Biochemist: The target is the flagellar protein FliT from Rhodothermus.

Target sequence: MSEHDTLALLREILDLGEAVEQALINHEFEKLQELVSRRGTLVEQLRDHEPPNGFDPEWEVLRVALTAQHRRLQELLSQTEQRLTRSLVELEQYKQARQHYQEETAPKRSVLRAGLQG

Starting binder sequence: METLSERVKKVVEAAEEEARRIEEELRRKYPSGEERRKFRKEFQEKKRELAKRVHDAQMALIKESKPSPEEEELARLIASLFFLMLLLQ

Structural biologist: All the structures and binding effects we discuss are computed predictions, not experimental measurements.

Biochemist: What does L77I do in the binder's third helix?

Structural biologist: It is predicted to weaken binding. Leucine rests against target V20, V36 and L77, while isoleucine trades V20 for target L32. Branching nearer the backbone may leave it poorly shaped for this hydrophobic patch. The starting design remains our template, the best so far, on which each mutation is made.

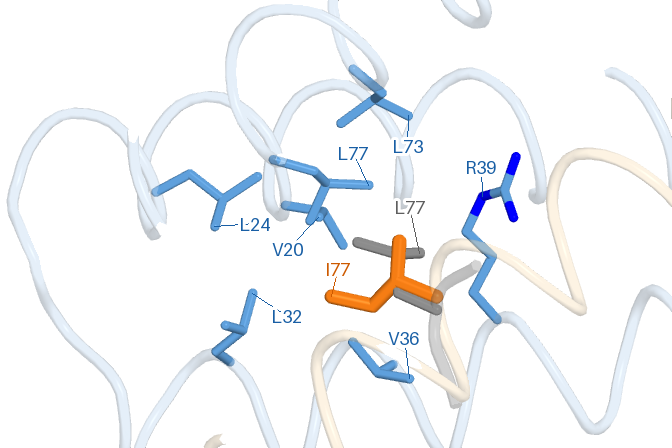
L77I is shown near target V20, L32, V36 and L77, with the old side chain gray, the new one orange and target residues blue. These views use one predicted model apiece and draw its polar contacts as dashes; only those that persist from model to model count as bonds in the text.

Biochemist: And the same swap a turn along, L81I?

Structural biologist: Predicted affinity falls. The side chain leaves target L73 for target H70, probably a less suitable partner for a purely hydrophobic group.

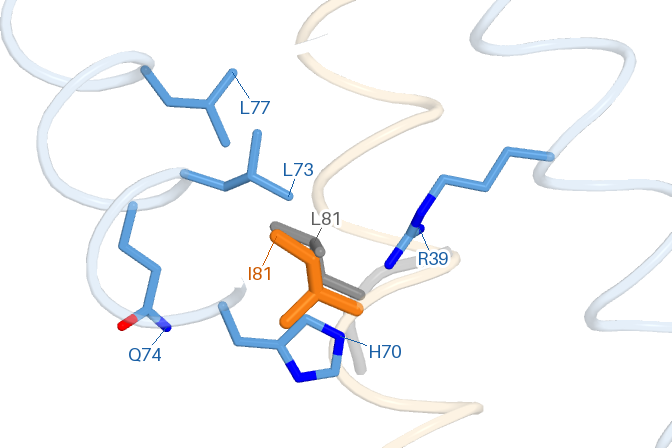
L81I is shown with target H70 and L73.

Biochemist: What about E73D?

Structural biologist: Predicted binding is about the same, so the template keeps glutamate. On helix 3, E73 touches target F29 and Q33, and the shorter aspartate touches L32 and Q33. With the charge preserved, this looks like an even exchange.

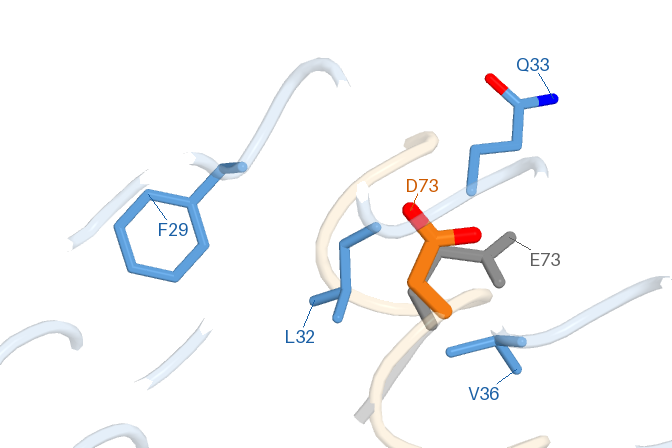
E73D is shown with target F29, L32 and Q33.

Biochemist: How does L77P fare?

Structural biologist: It is predicted to destabilize the complex. Proline keeps target V36 and L77 but, like isoleucine, misses V20, and it may also strain the helix. Other contacts come and go, and the hydrogen bond from binder S80 to target R39 is among the losses.

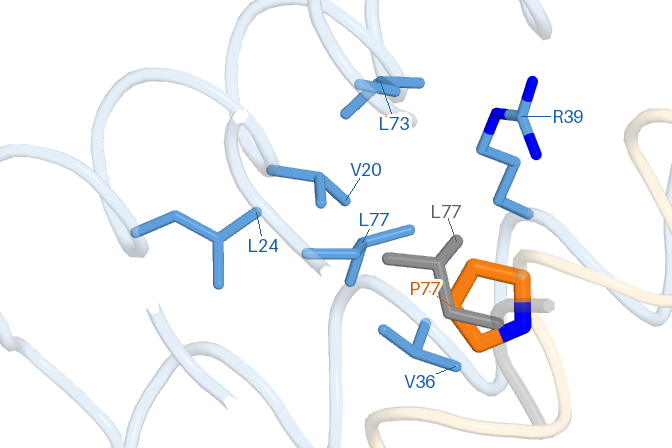
L77P is shown with target V20, V36, R39 and L77.

Biochemist: What happens with L87R, near the end of that helix?

Structural biologist: Predicted affinity drops. Leucine lies against target L46 and R47, whereas arginine hydrogen-bonds to the target backbone at L46 and H49. Those bonds apparently do not repay the lost nonpolar contact.

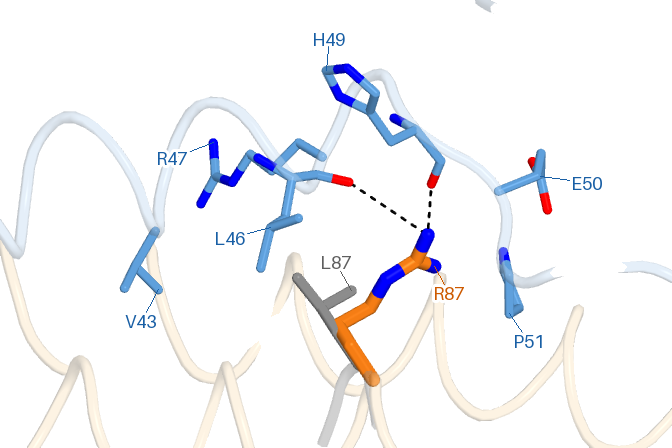
L87R is shown with target L46, R47 and H49.

Biochemist: And E6T, in helix 1?

Structural biologist: It leaves predicted affinity essentially unchanged and is not kept. Neither residue has a lasting contact with the target. Elsewhere, binder F83 loses touch with target R47, at no evident cost.

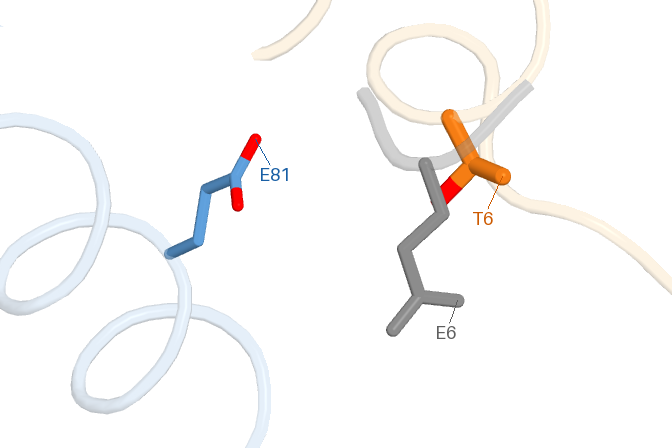
E6T is shown with target E81.

Biochemist: Back in helix 3, what does L84P do?

Structural biologist: This design is predicted to bind more weakly. Proline retains leucine's contact with target V43 and adds L46, so the contacts don't explain it. A plausible cause is that proline lacks the backbone NH needed for helical hydrogen bonding.

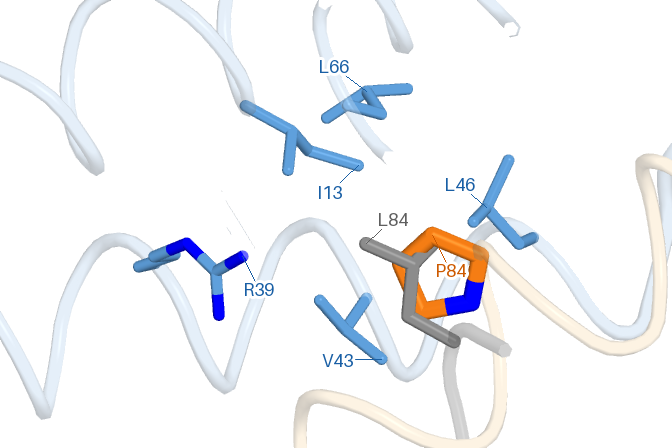
L84P is shown with target V43 and L46.

Biochemist: What about L74Y?

Structural biologist: Predicted affinity falls sharply. Leucine, early in helix 3, meets target L77 and T80. With tyrosine, the binder sits differently, and the ring lies by target T6, P51, P52 and W59. The original site may have no room for a bulky, polar-tipped ring.

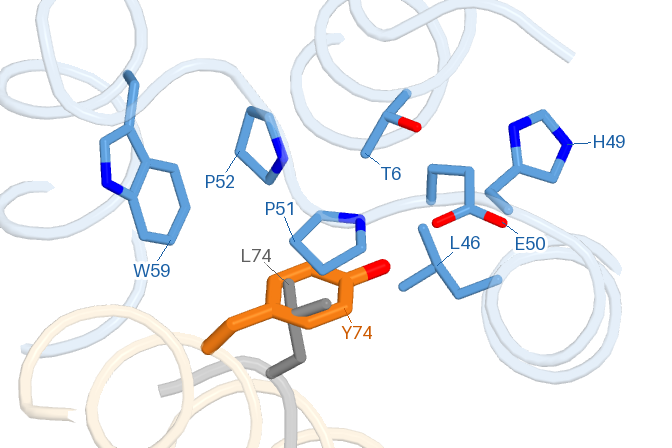
L74Y is shown near target T6, P51, P52 and W59, with the old binder laid onto the new pose.

Biochemist: And E71L, a turn earlier?

Structural biologist: It is predicted to weaken binding. Glutamate has no consistent target partner, while leucine reaches target T80, E81 and L84. The backbones of binder L4 and S5 also gain hydrogen bonds to target E81, but binder E70 leaves target F29. The added contacts may come at the price of a poorer overall fit.

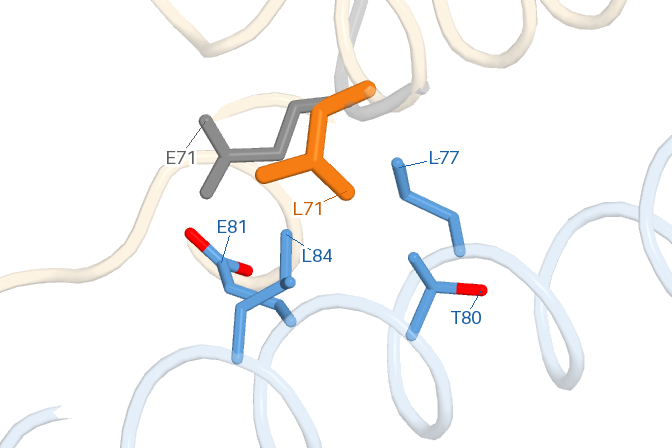
E71L is shown near target T80, E81 and L84, with the old binder laid onto the new pose.

Biochemist: How does F83V fare?

Structural biologist: It is predicted to stabilize the complex greatly, and this design becomes the template. Phenylalanine, on helix 3, contacts target V43 and R47, while valine touches only V43. My inference is that the ring crowds this spot and a smaller hydrophobic group lets the helix settle better.

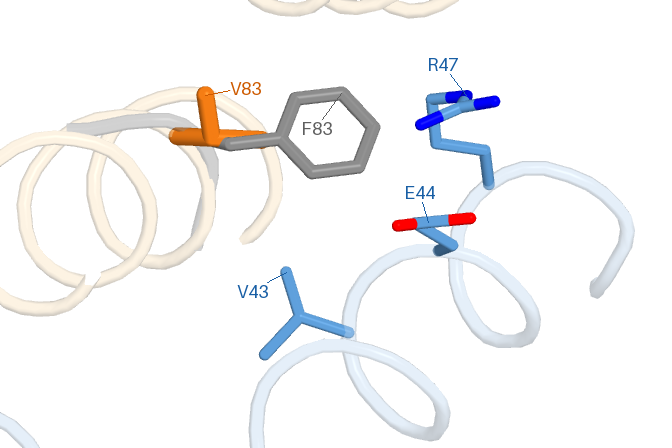
F83V is shown with target V43, E44 and R47.

Biochemist: What does L84K do next door?

Structural biologist: Predicted affinity falls steeply from the new template. Leucine's contact with target V43 is gone, and the binder adopts another placement, with lysine beside target E81, L84 and L88. Burying a charge in the original hydrophobic site is probably too costly.

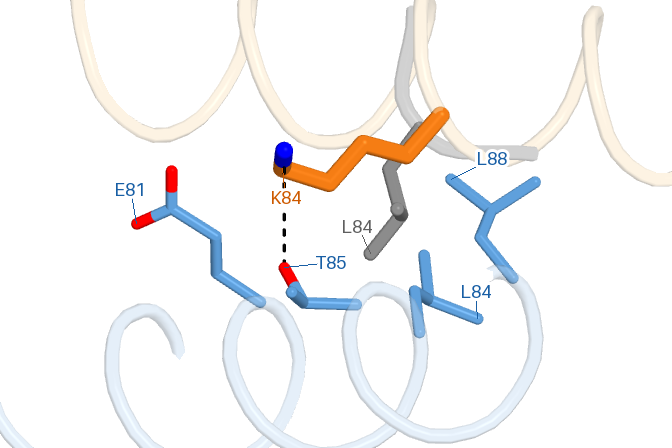
L84K is shown near target E81, L84 and L88, with the old binder laid onto the new pose.

Biochemist: And A79L, in the middle of helix 3?

Structural biologist: Predicted affinity rises, so it joins F83V in the template. Neither alanine nor leucine steadily touches the target, which suggests an indirect effect, perhaps through the binder's own packing. Binder K9 gains a salt bridge to target E81, and binder L84 reaches target I13. Meanwhile, binder F82, M85 and L88 lose target H70, T67 and L66, respectively.

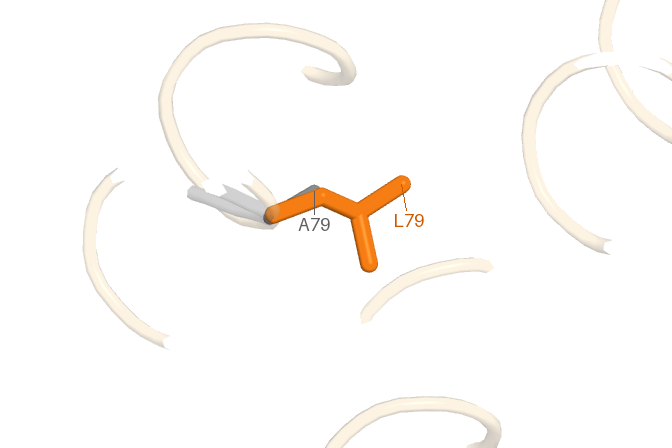
A79L is shown with no target residue close enough to draw.

Biochemist: What about V8L, in helix 1?

Structural biologist: It is predicted to destabilize the complex. This position makes no regular target contact with either residue, and binder L88 even regains target L66, so the interface offers no clear explanation.

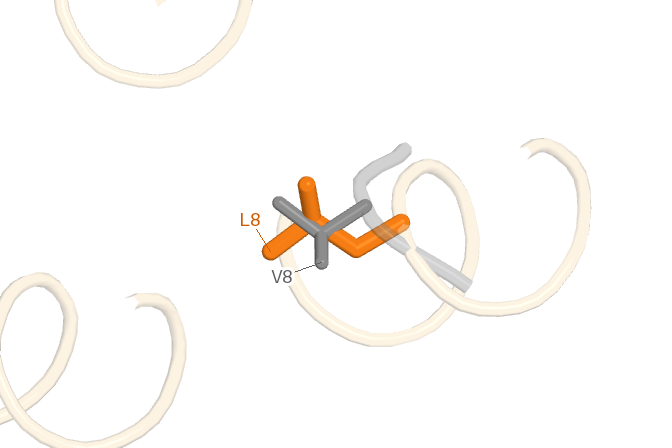
V8L is shown with no target residue within drawing range.

Biochemist: What happens with L88I, at the tip of helix 3?

Structural biologist: Predicted binding holds level, and leucine stays. Both residues touch target W59, with isoleucine exchanging target L10 for L66. Binder P69 and E73 also pick up target F29, and binder M85 picks up target T67, without a net benefit. The site seems to accept either hydrophobic shape.

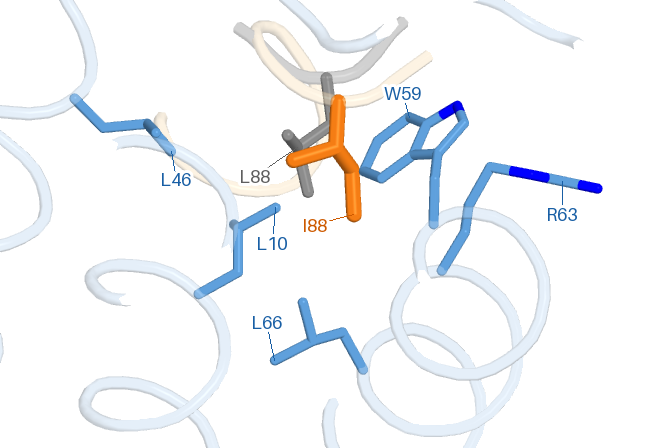
L88I is shown with target L10, W59 and L66.

Biochemist: And E73T?

Structural biologist: It is predicted to strengthen binding and is carried forward. In the current template, glutamate touches only target Q33. Threonine instead nestles against target F29, L32 and V36, although binder L74 loses target L84. Since aspartate made little difference earlier, shortening alone seems insufficient. Removing the charge and offering a methyl group probably suits this nonpolar patch.

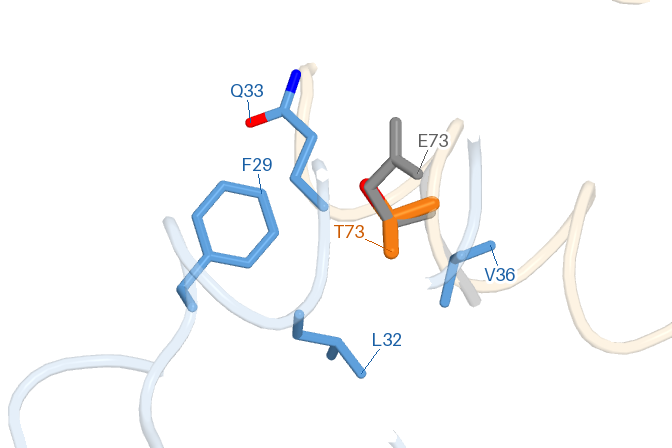
E73T is shown with target F29, L32, Q33 and V36.

Biochemist: What does R76K do?

Structural biologist: Predicted affinity hardly moves, so arginine stays. Either side chain only grazes target V36 from helix 3, and the positive charge is preserved. A new salt bridge between binder R48 and target E50 brings no evident gain, nor does a contact between binder T73 and target Q33.

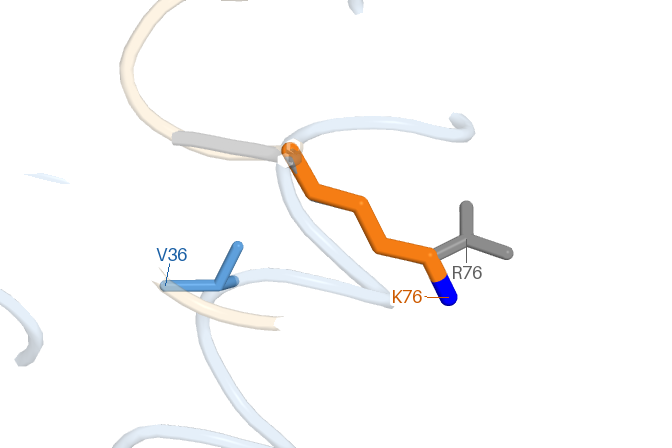
R76K is shown with target V36.

Biochemist: Which design comes out best overall?

Structural biologist: The one carrying E73T/A79L/F83V. It is predicted to bind far better than the start, and its interface is modelled with confidence.

Final binder sequence: METLSERVKKVVEAAEEEARRIEEELRRKYPSGEERRKFRKEFQEKKRELAKRVHDAQMALIKESKPSPEEETLARLILSLFVLMLLLQ

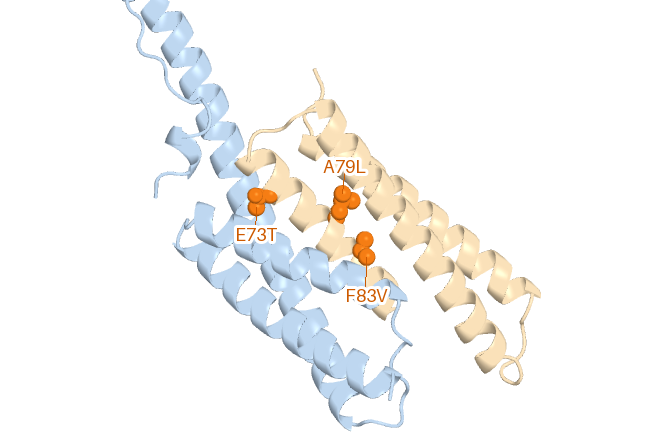
The whole final complex is shown with the target pale blue, the binder pale orange and the side chains that differ from the start as orange spheres.

Biochemist: So what does this target want from a binder?

Structural biologist: The predictions favor an unbroken helix 3 with a leucine-rich face. Binder L74 and I78 meet target L77, binder L77 reaches target V20 and V36, and binder L81 meets target L73. Further along, binder L84 covers target I13 and V43, binder M85 lies by target L66, T67 and H70, and binder L87 and L88 engage target L46 and W59, respectively.

Polar contacts accompany that face: binder S80 with target R39, binder S5 and K9 with target E81, binder H55 with target E44, and binder R48 with the target backbone at R47 and H49. No mutation here tests those binder positions directly.

On the binder, the predictions prefer a small hydrophobic residue at 83, uncharged threonine at 73 and, probably for indirect reasons, leucine at 79. They tolerate isoleucine at 88 but not at 77 or 81. They disfavor proline at 77 or 84, positive charge at 84 or 87, tyrosine at 74, and leucine at 8 or 71. Side chains that fit the target's hydrophobic surface appear to matter more than simply adding contacts.